Changes to a minibinder for a Ralstonia winged helix-turn-helix protein

The target was a winged helix-turn-helix domain-containing protein from Ralstonia.

Target sequence: MKTYNADGLRAYHKARREAAVKAMLDLLEASGEAGVTQAEISSITGASKRTVHRRLDELRDLGKVHIWTWRRVFKALVPVYRVGDGPDADRSVRKVADAEKEDAEAAARAEMRRRHEAWESKWRPHRDAAAAWITV

Starting binder: NPESAAEAIIRFMRRIARNVRSPEFRRDLAEAEEARRQIEAEAKSPDEANRQMLRIFLPLYRLMKARAAQ

The predicted pose of the binder on its target:
Amino acid sequence: MKTYNADGLRAYHKARREAAVKAMLDLLEASGEAGVTQAEISSITGASKRTVHRRLDELRDLGKVHIWTWRRVFKALVPVYRVGDGPDADRSVRKVADAEKEDAEAAARAEMRRRHEAWESKWRPHRDAAAAWITV
Amino acid sequence: NPESAAEAIIRFMRRIARNVRSPEFRRDLAEAEEARRQIEAEAKSPDEANRQMLRIFLPLYRLMKARAAQ
């Protein structure tokens, strides 16, 4: 009883921690120029804000991420992180985030459209006669 | 198996679309689900699929969440 519960619980917590770390790194990478906040990482990964903060501090110390800008959320300033080695922005730095949101939405819709068009060209019903170019 | 970041985001987008009865959100979700299926069918690995999905879904999720708060 005790050994089974302890081993299973340890393996479960390790797997969840590893998945949360992986998801955090994937979010940092995918966020690109828009960056990502602690709250966004915490919400998506399920890790506590304290845990996310600690892990971001570790990555900053290693030069893997940096504070790109600060954003006002209600009455607080929150750091926005990007992948890469760079100087942490001072709390007075305010880079434009709203324009990046609009551009990112347009890019996301364009990418979905490109994938749909590529899929259609591959699977069109009349393409059997043209299938020779598919095998290239 | 543990949930990927892309899987978490699409789950949250489904919740927003269900809770906010917006034709635009339903259309955006449907297009995202189609893109997910195509990416998963074509990607060389689960990690590549997840990265490609995140680049599309993260900006849309941020927009849906912001509009839902209005």
């Amino acid at each position: 009883m005790k050994t089974y519960n302890a081993d299973g619980l340890r393996a479960y917590h390790k797997a969840r921690r590893e998945a949360a770390v992986k998801a955090m790194l994937d979010l940092l990478e995918a966020s690109g120029e828009a960056g990502v906040t602690q709250a966004e990482i915490s919400s998506i990964t399920g890790a506590s804000k304290r845990t996310v903060h600690r892990r971001l501090d570790e990555l900053r110390d290693l030069g893997k991420v940096h504070i790109w800008t600060w954003r006002r959320v209600f009455k607080a300033l929150v750091p926005v992180y990007r992948v890469g080695d760079g100087p942490d922005a001072d709390r007075s730095v305010r880079k434009v985030a709203d324009a990046e949101k609009e551009d990112a939405e347009a890019a996301a819709r364009a990418e979905m459209r490109r994938r749909h068009e590529a899929w259609e060209s591959k699977w069109r019903p009349h393409r059997d006669a043209a299938a020779a170019w598919i095998t290239v | 198996n543990p949930e990927s970041a892309a899987e978490a985001i699409i789950r949250f987008m489904r919740r927003i679309a269900r809770n906010v009865r917006s034709p635009e959100f339903r259309r955006d979700l449907a297009e995202a689900e189609e893109a997910r299926r195509q990416i998963e069918a074509e990607a060389k690995s689960p990690d590549e699929a997840n990265r490609q999905m995140l680049r599309i879904f993260l900006p849309l999720y941020r927009l849906m969440k912001a509009r839902a708060a209005q």

All structures and outcomes below were predicted by a structural model and, though plausible, have not been verified by experiment.

Step 1. The starting binder, the first reference, received R62H in helix 3. R62 had formed a salt bridge with target E40 and a hydrogen bond to the backbone of target G35. The change was strongly disfavored by the calculation and dropped. The model could no longer place the binder reliably, probably because histidine, shorter and mostly neutral, could not replace arginine's reach and charge.

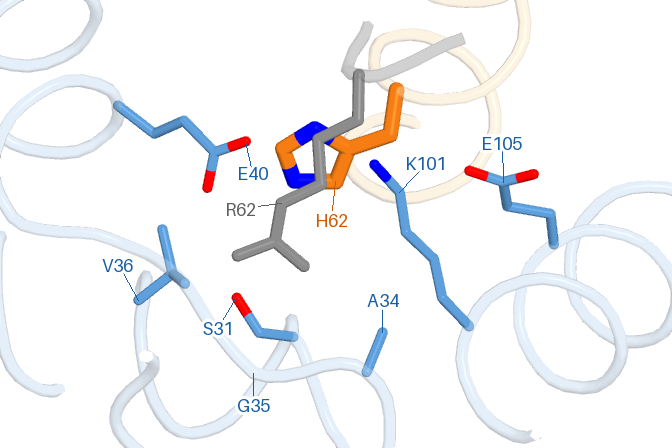
R62H near target S31, G35 and E40, with the old side chain gray, the new one orange and target residues blue. Here and below, any dashes link polar atoms that lie close in one sampled model; a bond that most other predictions lack is treated as absent in the text.

Step 2. I10L and E34M were made together. Binder I10 had no lasting target contact, and E34 only grazed target H116. The pair was predicted to improve binding and became the reference. Neither new residue engaged the target steadily, though binder P59 gained contact with target A108, so any benefit was probably indirect.

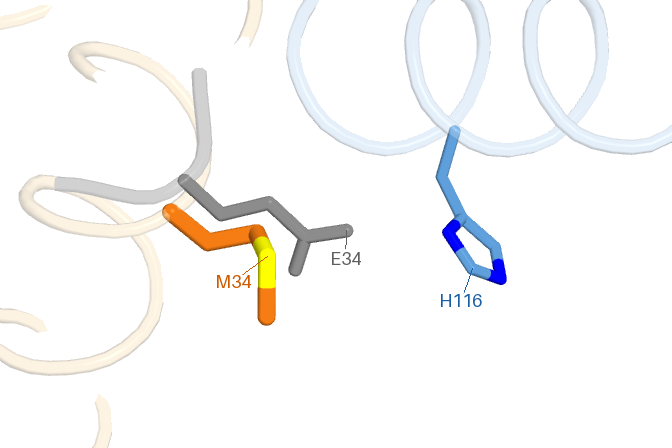
E34M beside target H116.

Step 3. I39L and Q52E changed two neighbors of target R115, which I39 had rested against and Q52 had hydrogen-bonded. Predicted binding was essentially unchanged, and the reference stayed. L39 kept its contact, but E52 formed no steady salt bridge despite its complementary charge. The original hydrogen bond appeared dispensable.

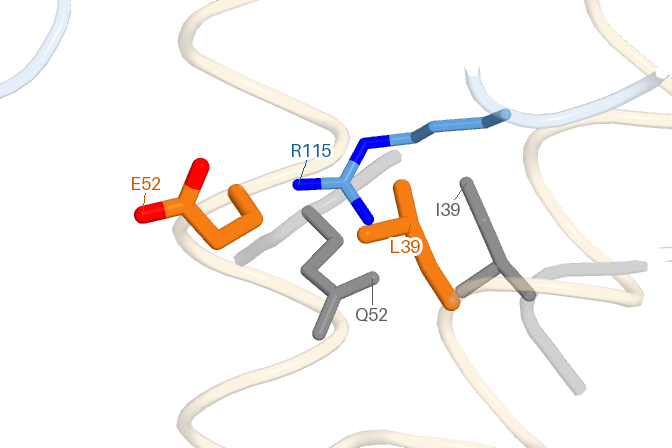
I39L and Q52E around target R115.

Step 4. A5P changed a residue near the start of helix 1 that had lain against target A23 and L27. It was predicted to stabilize the complex and was carried forward. P5 touched only A23, while binder Q38 and R51 gained contacts with target W119 and D26, and some others were lost. Proline often suits a helix's first turn and may have steadied this one.

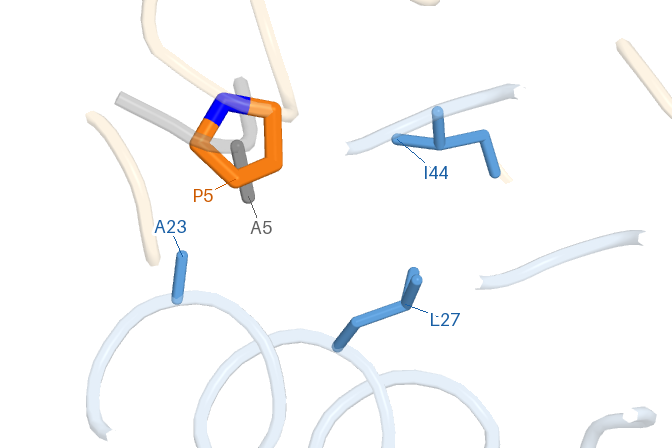
A5P with target A23, L27 and I44.

Step 5. E24F and R51E replaced two charged residues. Binder E24 had paired with target R109 while lying near target E105; R51 had leaned on target D26, close to the positive K22. The variant was a much poorer predicted binder and was discarded. E51 gained a salt bridge with K22 but faced the like-charged D26, and F24 had no steady partner. The lost R109 pairing or the new repulsion may have outweighed the gain.

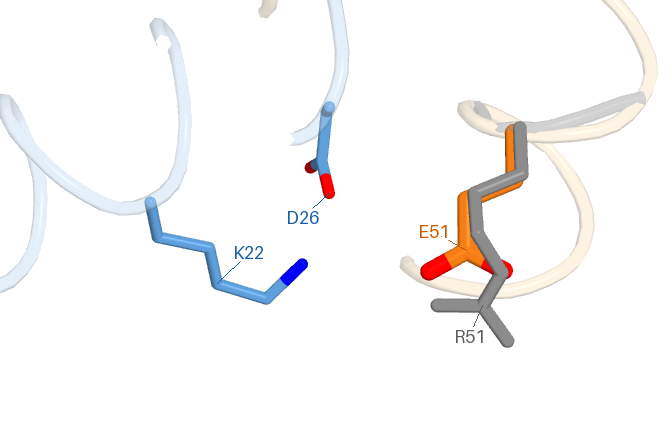
R51E with target K22 and D26, the old binder overlaid on the new pose.

Step 6. V20R changed a helix 1 residue that had no regular target contact. The calculation showed no clear preference, and V20 was retained. The arginine also stayed clear of the target, which probably explained the indifference.

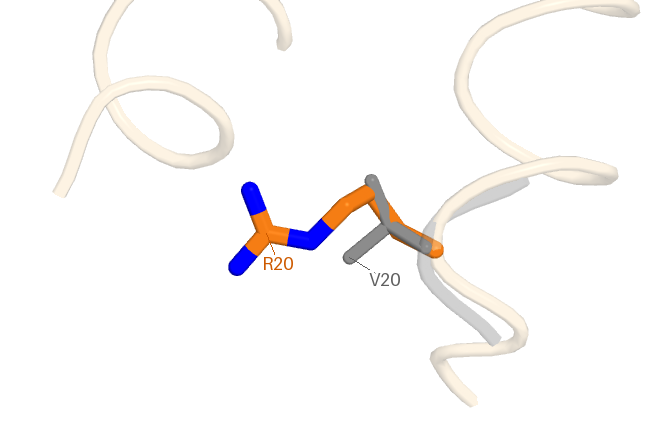
V20R, with no target residue close enough to draw.

Step 7. A30M, A35I and R62N were combined. Binder A30 had been away from the interface, A35 had touched target M112, and R62 had bonded to target G35 and E40. The set was predicted to bind far more weakly and was rejected. M30 found no partner and I35 reached target M112 and R115, while N62 merely brushed target E40 and E105. Losing the arginine's bonds was the likeliest cause, given step 1.

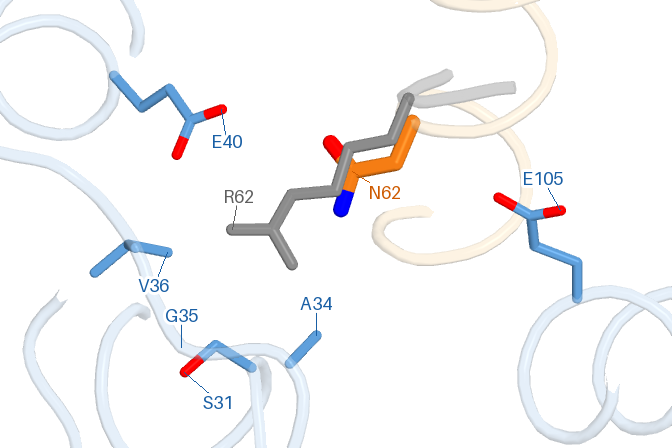
R62N near target S31, G35, E40 and E105.

Step 8. The changes were E24D, A35K and L58V. Binder E24 had paired with target R109, A35 had touched target M112, and L58 had nestled against target L27, A30 and S31. Together they were predicted to impair binding severely, and none was kept. The binder shifted, D24 and K35 made no stable contacts, and V58 hardly reached the leucine's partners. Shorter side chains at 24 and 58, or a charge beside the nonpolar M112, could each have contributed.

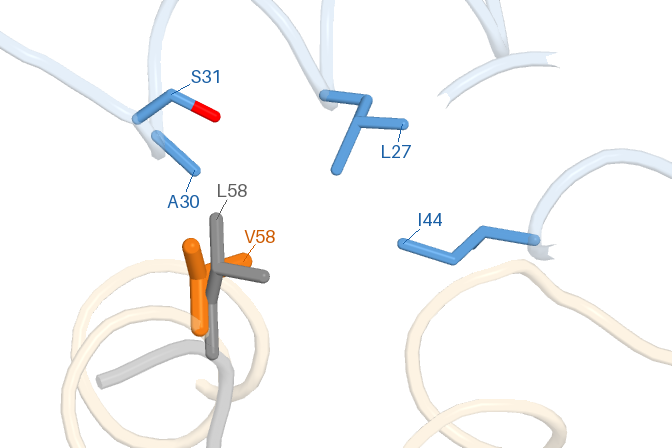
L58V with target L27, A30, S31 and I44.

Step 9. R37L, L54I and L60A came next. Binder R37 had no steady partner, L54 had covered target D26, L27 and A30, and L60 had met target A108 and M112. The calculation disfavored the combination, so the reference stood. I54 kept the same partners, L37 and A60 had none, and binder L58 lost target L27. Reduced nonpolar packing was a plausible cause, though no change was isolated.

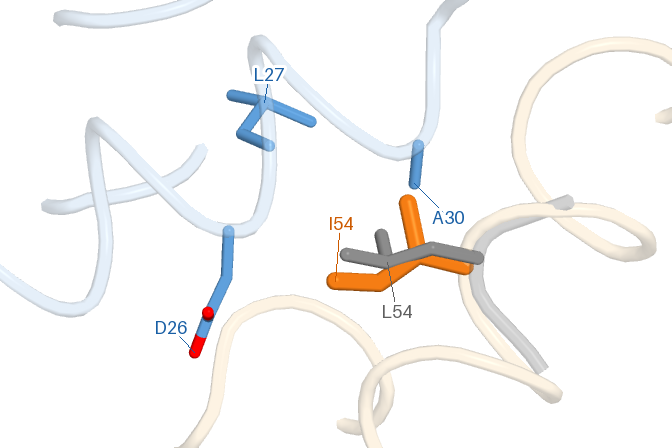
L54I with target D26, L27 and A30, the old binder overlaid on the new pose.

Step 10. Q38D and I39W altered adjacent helix 2 residues. Both had contacted target R115, and Q38 had also hydrogen-bonded to its backbone and touched target W119. The pair was predicted to destabilize the complex and was set aside. D38 kept only W119, and W39 made no lasting contact. Aspartate may have been too short for the hydrogen bond, or tryptophan too bulky for the site.

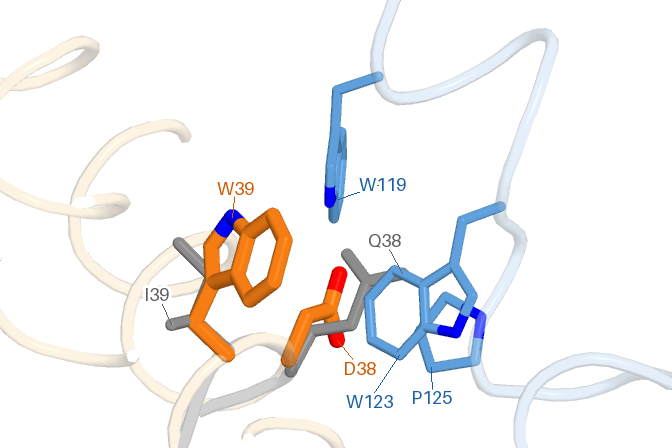
Q38D and I39W near target W119, W123 and P125, the old binder overlaid on the new pose.

Step 11. M34E restored the starting residue where methionine had lightly touched target H116. Predicted binding hardly moved, and M34 remained in the reference. E34 had no steady contact. This suggested that the gain in step 2 owed more to I10L, perhaps through the binder's own packing.

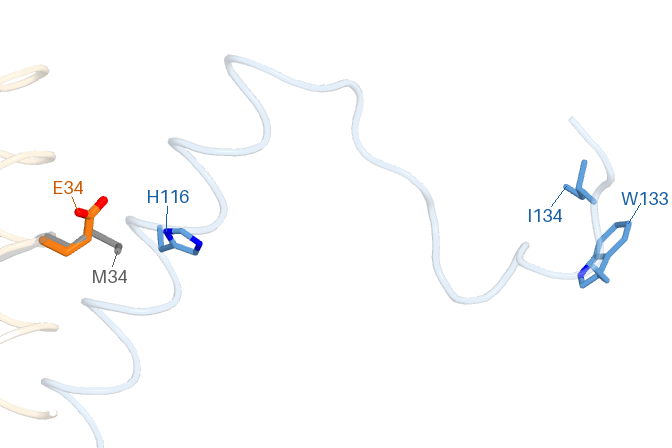
M34E near target H116, W133 and I134.

Step 12. E42W was paired with L58I. Binder E42 had formed a salt bridge with target K122, and L58 had sat against target L27, A30 and S31. A much poorer predicted binder resulted, and it was not kept. The pose moved, W42 found no partner, and I58 lost S31. Either the missing salt bridge or the fit of a beta-branched residue at 58, as in step 8, could have been responsible.

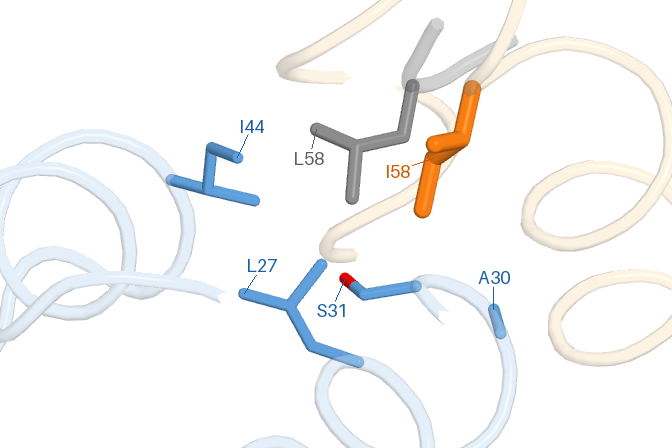
L58I with target L27, A30, S31 and I44.

Step 13. E42L and R55K replaced the binder's salt-bridge partner for target K122 and an arginine that had skimmed target A30. The calculation strongly disfavored them, and both were dropped. No dependable binding arrangement emerged. The shared loss of E42 in this step and the previous one pointed to its salt bridge, although R55K could not be excluded.

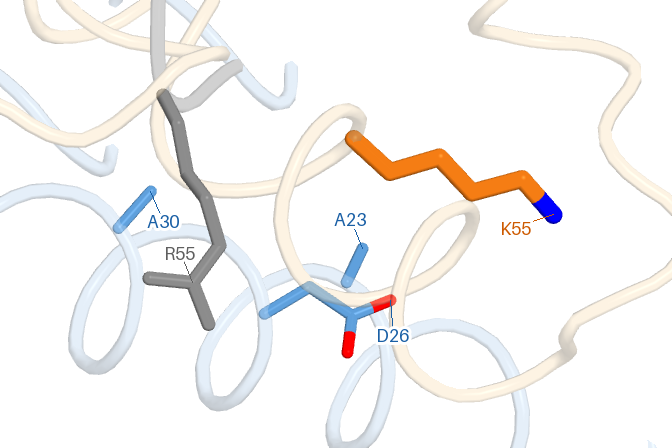
R55K near target A23, D26 and A30, the variant overlaid on the earlier design's pose.

Step 14. S4T changed a residue in the binder's opening loop that had no persistent target contact. It made no appreciable difference to predicted binding and was not adopted. T4 likewise stayed off the target, so its extra methyl group probably had little to act on.

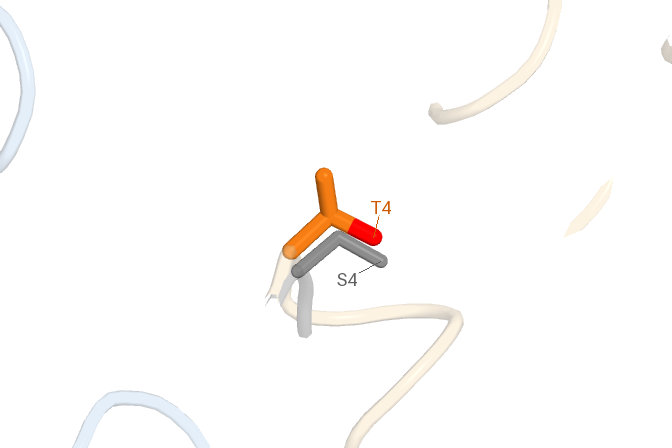
S4T, with no target residue within drawing range.

Step 15. F12L, M34V and Q52R were introduced together. Binder F12 had lain on target S43 and I44, M34 had grazed target H116, and Q52 had hydrogen-bonded to target R115. The variant was predicted to bind more tightly and became the reference. L12 kept I44, V34 had no steady contact, and R52 sat near the like-charged target K122. As the pose shifted, binder P5 regained target L27 and binder N50 its hydrogen bond to target D26, while contacts with target R109, M112 and R115 were lost. Better seating against the target's N-terminal helices may have helped, but no single change could be credited.

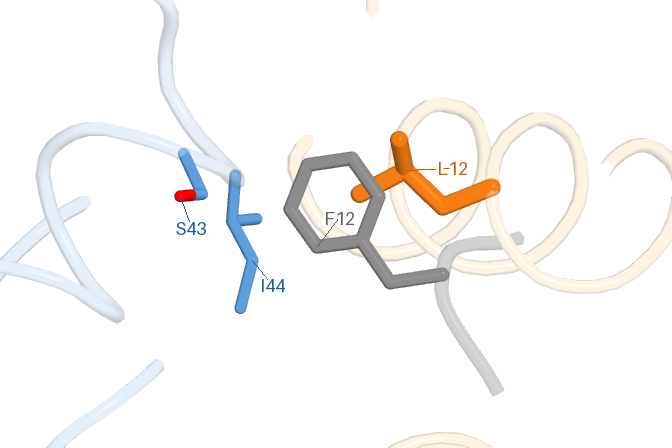
F12L beside target S43 and I44.

Step 16. F25D and L63P changed two binder residues without steady target contacts in the reference. The outcome was neutral by the calculation, and neither was carried forward. Both new residues stayed off the target, while the pose shifted and binder L54 picked up target L27. Proline usually disrupts a helix, but may have cost little this late in helix 3.

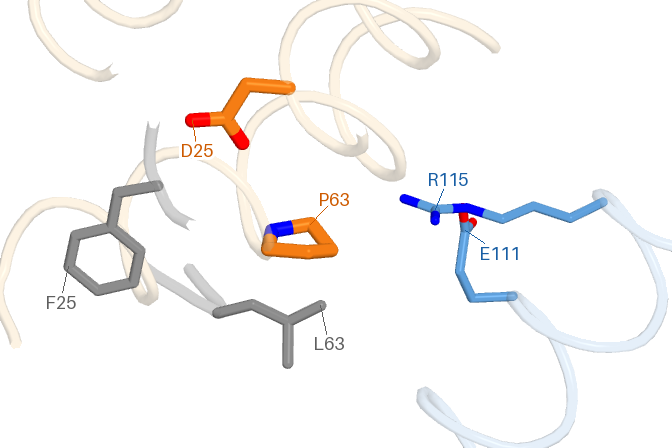
L63P and F25D, with target E111 and R115.

Step 17. Q38Y replaced a glutamine that had rested against target W123. It was predicted to impair binding and was rejected. The binder moved, and Y38 held no steady contact. The rigid ring apparently did not fit where the slimmer, flexible glutamine had.

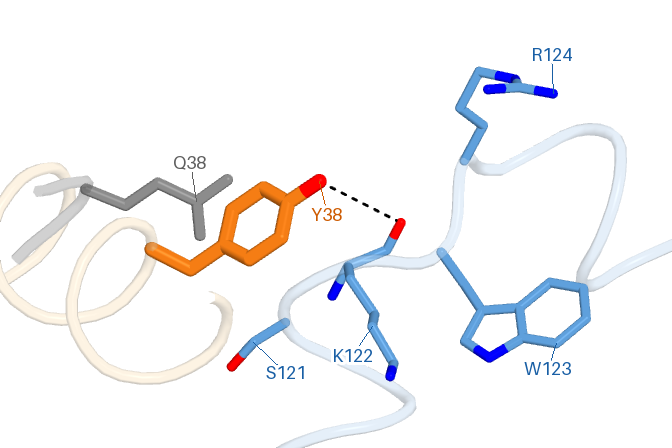
Q38Y near target S121, K122, W123 and R124.

The best design was the one from step 15, carrying A5P, I10L, F12L, M34V and Q52R. It was a far better predicted binder than the start, with a confidently modelled interface.

Final binder: NPESPAEAILRLMRRIARNVRSPEFRRDLAEAEVARRQIEAEAKSPDEANRRMLRIFLPLYRLMKARAAQ

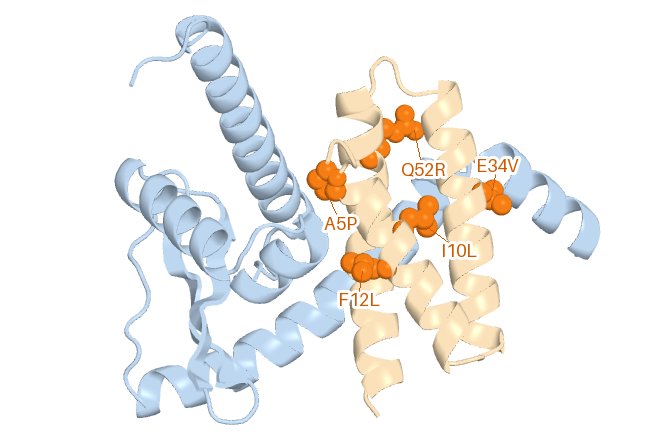
The final complex, with the target pale blue, the binder pale orange and side chains that differ from the start as orange spheres.

The predictions favored a binder that met target residues 22–44 with helices 1 and 3. The clearest requirement was arginine at binder position 62, whose long, charged side chain finally bonded to target S31, the G35 backbone and E40. Nonpolar residues supplied the packing: binder P5 on target A23 and L27, binder A8, I9, L12 and Y61 on target I44, and binder L54 and L58 around target A30. At the polar edge, binder D47 paired with target K22 and binder N50 with target D26. Glutamine was preferred at binder position 38, beside target W123.

The predictions argued against shorter replacements for binder R62 and against tyrosine at 38. Beta-branched residues at 58 and replacement of binder E24 or E42 also looked risky, but were tried only alongside other changes, and neither glutamate kept its salt bridge in the final pose. Changes away from the interface, as at binder positions 4 and 20, mostly made little predicted difference, with I10L a possible exception.